# Tuning a nanobody against a mannose-6-phosphate isomerase domain

The surface this nanobody covers is a stretch of exposed β-strands and the loops beside them. Lysines and glutamates dominate it, with a few hydrophobic side chains in between. It belongs to a bacterial mannose-6-phosphate isomerase type II C-terminal domain-containing protein.

Target sequence: MMNKIQKPWGHEEIWAQTSNYVGKILVINKGHQLSYQYHQKKEETILVLEGLLEVEFEKSGKREKKILKPGNTFHNPPLQKHRFTALENCRLVEVSTPHLDDVIRLEDNYGRTAE

Starting nanobody: QVQLVESGGGLVQPGGSLRLSCAASGSLSDLLLVGWYRQAPGKQRELVAHITRRGTTNYADSVKGRFTISRDNAKNTVYLQMNSLKPEDTAVYYCNEPTGVYSVSGKVLGEPYDSWGQGTQVTVSS

Predicted complex (target, then binder):
Amino acid sequence: MMNKIQKPWGHEEIWAQTSNYVGKILVINKGHQLSYQYHQKKEETILVLEGLLEVEFEKSGKREKKILKPGNTFHNPPLQKHRFTALENCRLVEVSTPHLDDVIRLEDNYGRTAE
Amino acid sequence: QVQLVESGGGLVQPGGSLRLSCAASGSLSDLLLVGWYRQAPGKQRELVAHITRRGTTNYADSVKGRFTISRDNAKNTVYLQMNSLKPEDTAVYYCNEPTGVYSVSGKVLGEPYDSWGQGTQVTVSS
Repeated sequence: MMNKIQKPWGHEEIWAQTSNYVGKILVINKGHQLSYQYHQKKEETILVLEGLLEVEFEKSGKREKKILKPGNTFHNPPLQKHRFTALENCRLVEVSTPHLDDVIRLEDNYGRTAE
Repeated sequence: QVQLVESGGGLVQPGGSLRLSCAASGSLSDLLLVGWYRQAPGKQRELVAHITRRGTTNYADSVKGRFTISRDNAKNTVYLQMNSLKPEDTAVYYCNEPTGVYSVSGKVLGEPYDSWGQGTQVTVSS
């Protein structure tokens, strides 16, 4: 069984982990969202497998949104502010560099910004 | 490709109601998400409401409680029921599949495709 990591918005499953990369499945329950956050070193790309995902991101100092469908991807380089919101139940594949604890949360519906 | 055509606009007094129709040229079930948008003179186009293929709805704050989006797969049509209309609802209304970028407030900043229809005019005036 893959390791499931429970989250207030759903769960994560790590299916690959080496010194060079991490592969995760993110399961986001409909109507839930991740924190508005960025990474100092972690670089990631997500692929939507199922559902409809609203991505909020910063571009040129302005906060913008985009809706992703199955097959769509979104790239978060280091320092990219972003948030994922599930408009339907979502499954995402995330690939990333191995910076597992590299998260700075700016806004969170579940009270985690003090962490 | 599925094309979407708007109808049902008109002139109505404040507090009145209208129902807009967004008719699909093919199977509506081929579209994962359909949105209603509006554009008042001199303003940016903005998202009003959207509905997923599974029936999940979302509304701009300015219309919550007054507007209802719905879909009828048998008629290949998405509806926008507009109640308690106000003069600030005056605009050309469009339906489209949302695939572009928008602001936090719902203003359309860009669309990957420029397939906007002619829209349907809604005018709310005494």

Residues are numbered sequentially along each chain, not by an antibody scheme. Every structure and binding effect here is a computed prediction, and nothing has been measured.

At the start, the binder's CDR1 lies against target L52, I67 and K69. CDR2 meets target K30, L52 and E88, while CDR3 runs along the strand from target R63 to I67. Each variant mutates the best design so far, the incumbent, and is compared with it.

## 1. L33I

Binder L33, in CDR1, rests against target I67. The L33I variant is predicted to bind more strongly than the starting design, and it becomes the incumbent.

The isoleucine leans on target L52 instead, while binder P98 takes up contact with I67. Moving the branch in the side chain probably lets the two chains nest better around these hydrophobic residues.

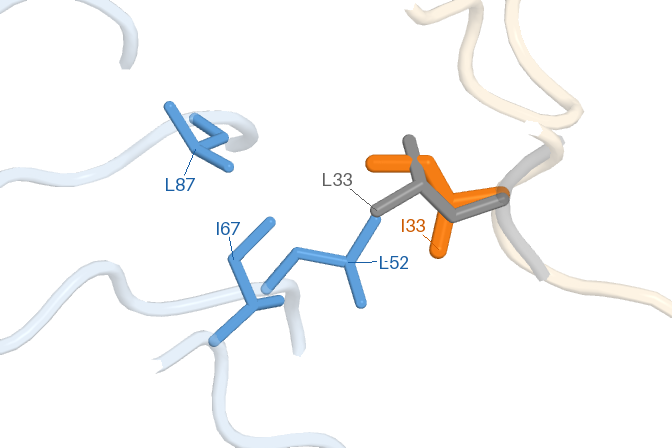
L33I near target L52, I67 and L87, with the old side chain in gray, the new one in orange and target residues in blue. In every panel, a dashed line is a polar contact in that particular model; the discussion ignores those that don't recur across predictions.

## 2. P98L

Binder P98, in CDR3, sits against target I67. With P98L, the complex is expected to form far less readily.

The model gives no reliable placement for the binder. Leucine is hydrophobic too, so the loss may concern shape: proline is compact and restrains the backbone, which could help position the rest of CDR3.

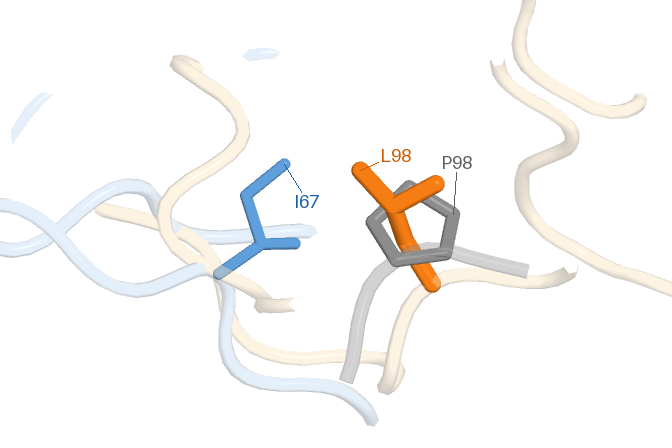
P98L beside target I67, overlaid on the incumbent's pose.

## 3. R54L, T56D and T99A

In CDR2, binder R54 lies against target E88, and T56 hydrogen-bonds to target K30 and E88. T99, in CDR3, has no consistent partner. With these mutations, predicted binding comes out much weaker than the incumbent's.

No dependable pose emerges. Aspartate at 56 would put a negative charge beside E88, a plausible problem, but the three effects cannot be separated.

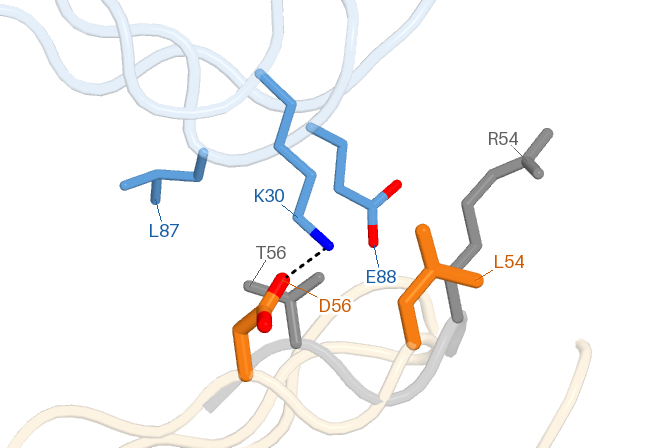
T56D and R54L with target K30, L87 and E88.

## 4. R54S

Here the only mutation is at binder R54, the arginine touching target E88. Following R54S, the nanobody is predicted to bind more weakly.

The serine hydrogen-bonds to target K30 and E88, yet those bonds do not make up for the arginine. In this background, its larger contact surface or its positive charge near E88 may be worth more.

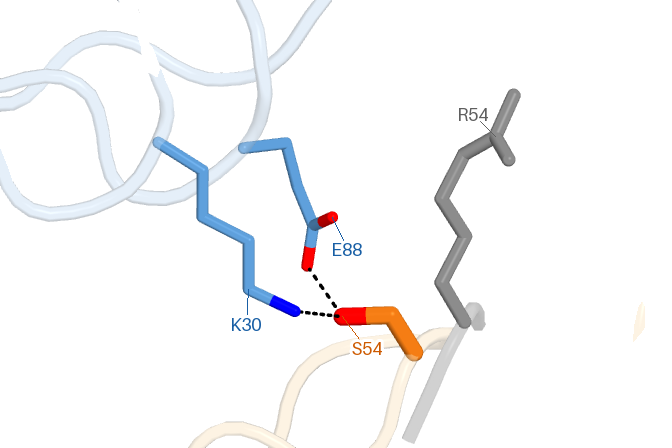
R54S with target K30 and E88.

## 5. T52N, R54Q and G100Y

Binder T52 touches target L52 and hydrogen-bonds to E88, which binder R54 also contacts. G100, in CDR3, only grazes target K65 and K66. This variant is predicted to show much weaker binding than the incumbent.

Its position on the target is uncertain. Threonine offers both a methyl group and a hydroxyl, a mix asparagine lacks, and a tyrosine could crowd the loop where glycine was. Either might contribute.

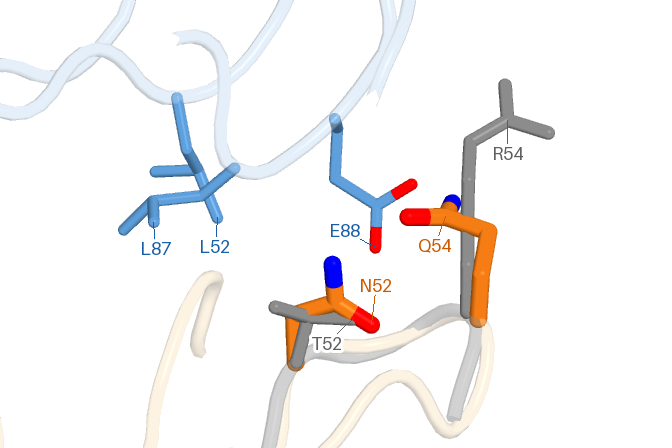
T52N and R54Q near target L52, L87 and E88, overlaid on the incumbent's pose.

## 6. L32V, T99I and Y102A

Binder L32 covers target L52, K69 and P70, while T99 has no regular contact. Y102 lies along target K65, K66 and I67, pairs its backbone with K65 and hydrogen-bonds to target E54. If the binder takes these mutations, its complex is predicted to form far less readily.

The model cannot settle on a binding mode. Shrinking two well-connected side chains at once probably removes too much contact surface.

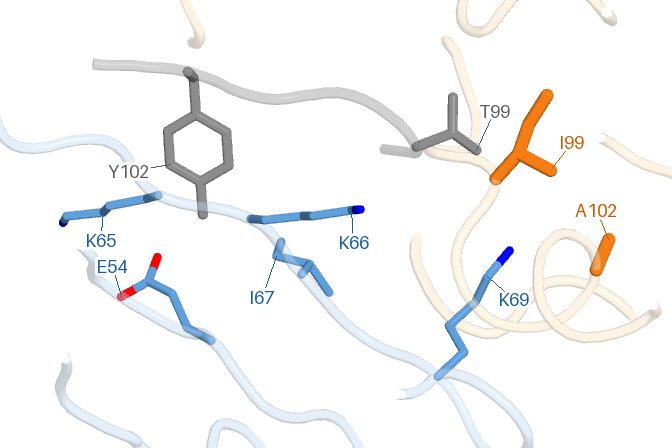
Y102A and T99I near target E54, K65, K66, I67 and K69, overlaid on the incumbent's pose.

## 7. R54S, V101L and Y102F

Binder R54 touches target E88, V101 contacts target F57, E64 and K66, and Y102 spans target E54 and the strand from K65 to I67. With this trio, computed binding comes out weaker than the incumbent's.

S54 hydrogen-bonds to E88, and L101 keeps F57 and E64 but loses K66. F102 holds on to K65 alone, backbone bond included. Binder V104 swaps its packing against K65 for a backbone hydrogen bond. The thinner CDR3 contact may matter, though R54S was already unfavorable by itself.

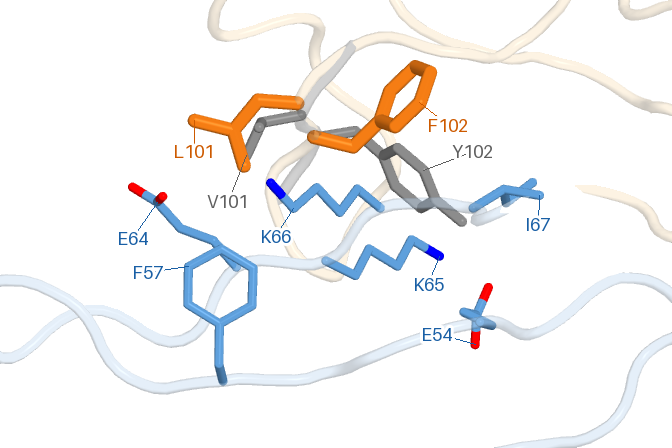
Y102F and V101L with target E54, F57, E64, K65, K66 and I67.

## 8. T52N, Y102F and S103E

Binder T52 contacts target L52 and E88, Y102 lies along the K65 strand, and S103 just brushes target R63 and K65. Following these mutations, the nanobody is expected to bind far more weakly.

No trustworthy pose is found, even though a glutamate might seem suited to those basic neighbors. T52N also appears in variant 5, which makes it a suspect without isolating it.

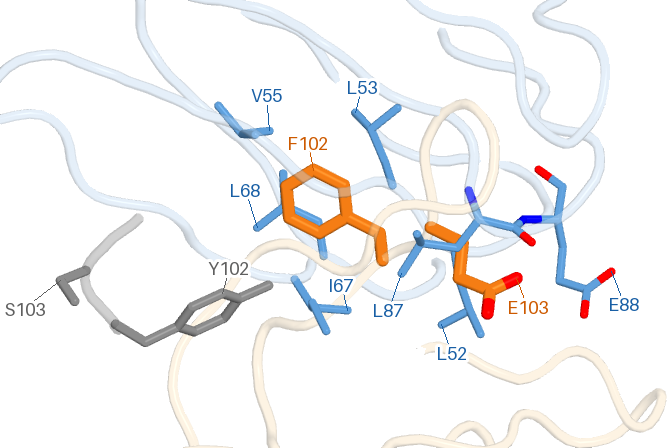
Y102F and S103E with target residues including L52, I67, L87 and E88, overlaid on the incumbent's pose.

## 9. H50V, P98F and Y102W

Binder H50, in CDR2, makes only glancing contact with target I67 and L87. P98 and Y102 both rest against I67, with Y102 also reaching target E54, K65 and K66. The variant is predicted to bind much more weakly than the incumbent.

The binder has no convincing placement. Two enlarged side chains may overcrowd the area around I67, and replacing P98 was costly on its own in variant 2.

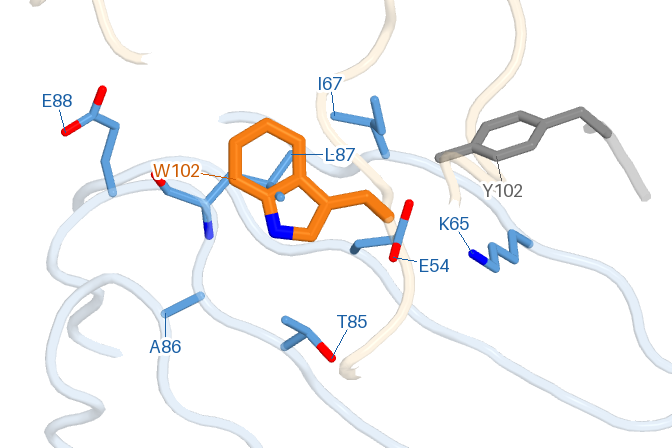
Y102W with target residues including E54, K65 and I67, overlaid on the incumbent's pose.

## 10. H50I, V101Q and Y102K

Binder H50 skims target I67 and L87, V101 meets target F57, E64 and K66, and Y102 follows the K65 strand. With these mutations, the complex is expected to form far less readily.

The model leaves the pose unresolved. Lysine at 102 trades a flat ring for a positive charge beside target K65 and K66, a possible source of repulsion, although the other mutations may share the blame.

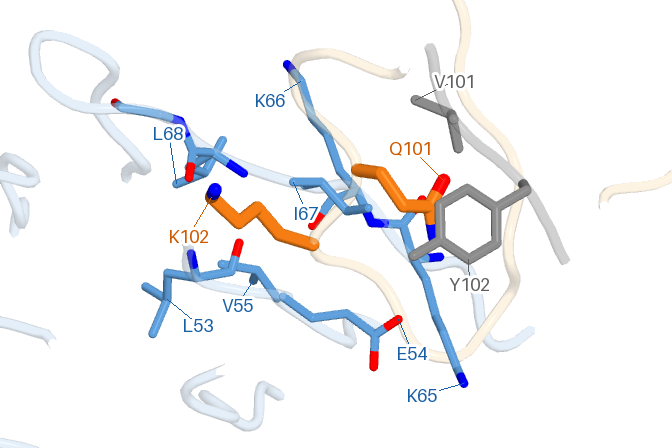
Y102K and V101Q with target residues including E54, K65, K66 and I67, overlaid on the incumbent's pose.

## 11. L32Y, R54S and P112G

Binder L32 lies over target L52, K69 and P70, and R54 touches target E88. P112, late in CDR3, has no lasting contact. With these mutations, predicted binding comes out stronger, and all three pass into the new incumbent.

Y32 rests against K69 and P70, S54 hydrogen-bonds to E88, and G112 stays off the target. An aromatic ring suits a proline and a lysine's carbon chain, while glycine might let CDR3 relax. Since R54S alone was unfavorable, the gain probably depends on one or both of its companions.

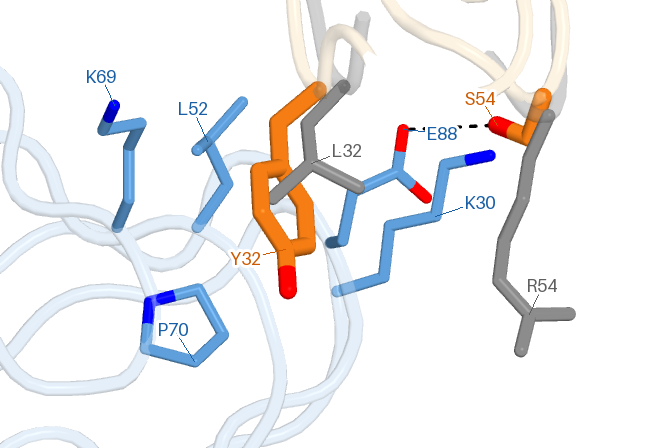
L32Y and R54S with target K30, L52, K69, P70 and E88.

## 12. Y102F

Binder Y102 hydrogen-bonds to target E54, pairs its backbone with K65 and lies along K65, K66 and I67. Following Y102F, the nanobody is predicted to bind about as strongly as before, so the incumbent keeps its tyrosine.

Phenylalanine loses the E54 bond and preserves the rest. The hydroxyl therefore seems to add little, perhaps because water serves an exposed glutamate just as well.

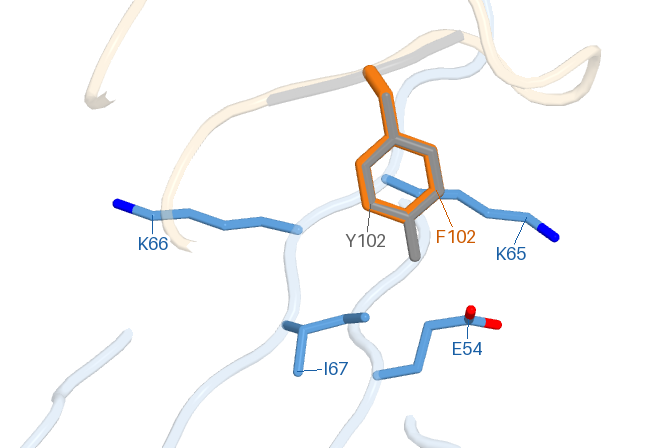
Y102F with target E54, K65, K66 and I67.

## 13. T52R, T56D and E97K

Binder T52 and T56 both hydrogen-bond to target E88, and they contact target L52 and K30, respectively. E97, in CDR3, forms a salt bridge with target K69. This variant is expected to show far weaker binding than the incumbent.

No reliable complex is modelled. D56 would face E88 and K97 would face K69, so like charges may repel at two separate sites. Arginine may also be too bulky for position 52.

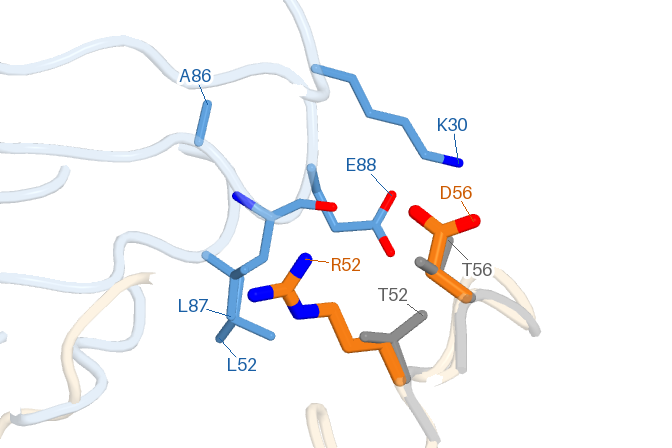
T52R and T56D with target residues including K30, L52 and E88, overlaid on the incumbent's pose.

## 14. E97R, T99K and S103T

Binder E97 pairs with target K69, T99 lightly touches target K66 and K69, and S103 grazes target R63. If the binder takes these mutations, its complex is predicted to form much less readily.

The pose is again uncertain. Removing the salt bridge and adding positive charges beside target lysines is the likeliest explanation, consistent with variant 13.

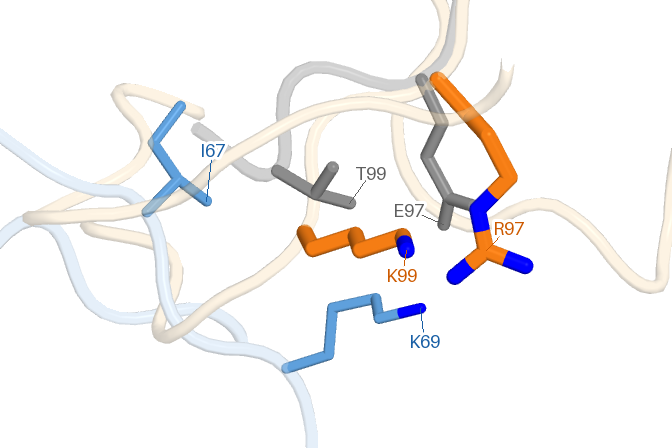
T99K and E97R near target I67 and K69, overlaid on the incumbent's pose.

## 15. Y102R

The ring of binder Y102 covers target K65, K66 and I67, and its hydroxyl reaches target E54. With Y102R, computed binding comes out weaker than the incumbent's.

Arginine makes a salt bridge with E54 and keeps the backbone bond and packing with K65, while binder T99 gains contact with K69. However, R102 lets go of K66 and I67 and brings its charge close to K65. Those costs apparently outweigh the salt bridge.

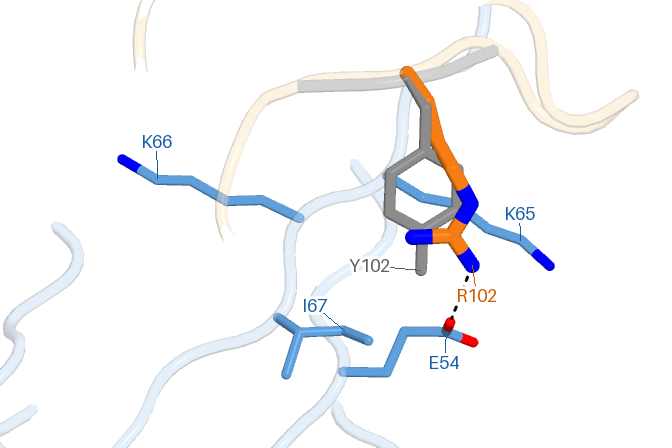
Y102R with target E54, K65, K66 and I67.

## 16. H50Y, V101Y and Y102D

Binder H50 brushes target I67, V101 contacts target F57, E64 and K66, and Y102 holds the backbone pairing with K65. Following these mutations, the nanobody is expected to bind more weakly.

CDR3 shifts along the strand. Y101 takes over the K65 backbone bond and touches K65 and I67, T99 pairs its backbone with I67, and D102 is left skimming target K62, R63 and E64. In CDR2, Y50 meets target L87 and S54 gains bonds to K30 and E88, but T52 and T56 lose contacts. The shift hints that this spot on the strand prefers an aromatic ring.

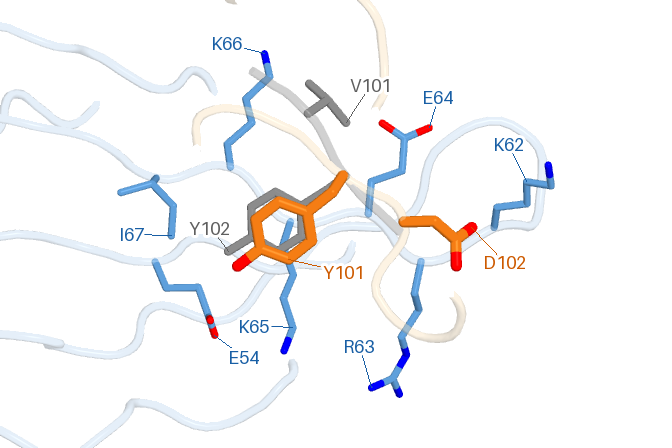
V101Y and Y102D with target E54 and the stretch from K62 to I67.

## 17. V101R, Y102F and D114G

Binder V101 touches target F57, E64 and K66, and Y102 lies along the K65 strand while bonding to target E54. D114, late in CDR3, has no steady partner. The variant is predicted to bind more strongly and takes over as the incumbent, with all three mutations.

R101 lies against target F57 and K59 and forms a salt bridge with E64. F102 keeps the strand contacts, and G114 stays clear of the target. Y102F alone was neutral, so arginine's reach and charge are an appealing explanation, but an indirect effect of D114G cannot be excluded.

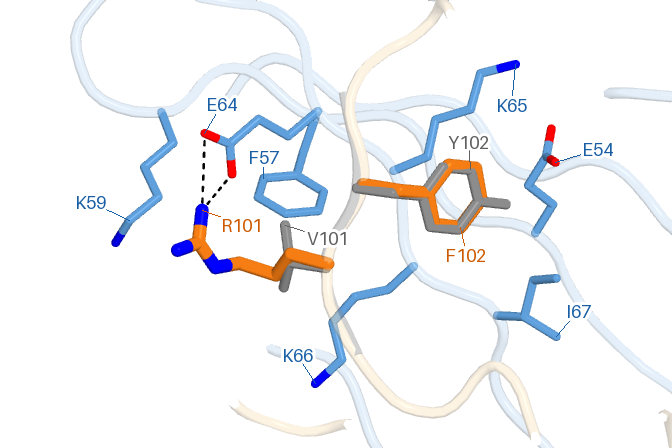
Y102F and V101R with target E54, F57, K59, E64, K65, K66 and I67.

## 18. Y32S

In the incumbent, binder Y32 covers target L52, K69 and P70. With Y32S, the complex is expected to form far less readily.

The model no longer places the binder with any certainty. Serine retains a hydroxyl but cannot span this patch. Since leucine and tyrosine both support a pose, nonpolar bulk is probably what matters here.

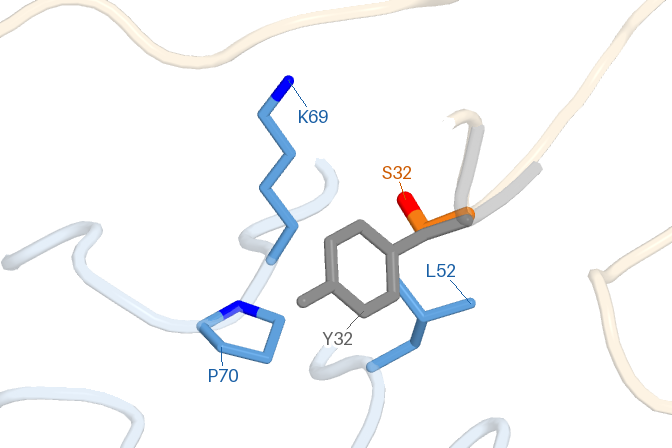
Y32S near target L52, K69 and P70, overlaid on the incumbent's pose.

## What this target wants

The best design overall is variant 17, which carries L32Y, L33I, R54S, V101R, Y102F, P112G and D114G. It is predicted to bind far more strongly than the starting nanobody, with a confidently modelled interface.

Final nanobody: QVQLVESGGGLVQPGGSLRLSCAASGSLSDLYIVGWYRQAPGKQRELVAHITRSGTTNYADSVKGRFTISRDNAKNTVYLQMNSLKPEDTAVYYCNEPTGRFSVSGKVLGEGYGSWGQGTQVTVSS

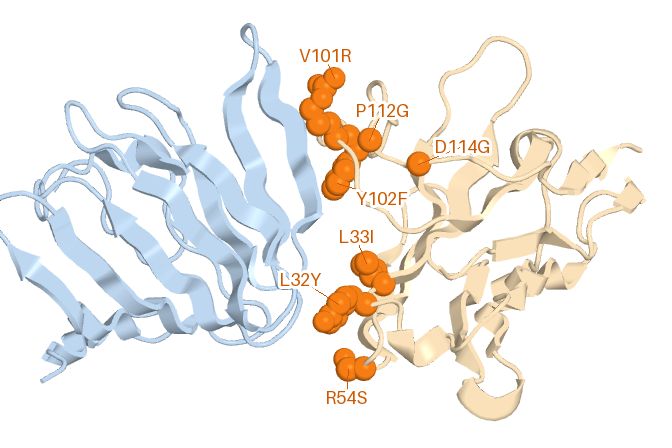
The final complex, with the target in pale blue, the binder in pale orange and side chains that differ from the start as orange spheres.

The predictions favor nonpolar cover for target L52, I67, K69 and P70: a large side chain at binder position 32, isoleucine at 33 and proline at 98. Along the target's K65 strand, they favor backbone pairing and an aromatic ring at binder 102, where phenylalanine does as well as tyrosine. Binder V104 and L109 extend that contact to target R63 and E64, but neither was varied.

Around this core, the best design uses small hydroxyl side chains at binder 52, 54 and 56 to bond with target E88, although serine at 54 was unfavorable as a lone mutation. It also matches charges, with binder E97 against target K69 and R101 against target E64. Support for these choices comes mostly from combined mutations, so it is less direct.

The predictions argue against a small residue at 32, replacing P98, and trading the ring at 102 for a charge. More tentatively, they disfavor positive charge at 97 and negative charge at 56. An added hydrogen bond or salt bridge is no guarantee of a predicted gain, especially when packing is given up to make it.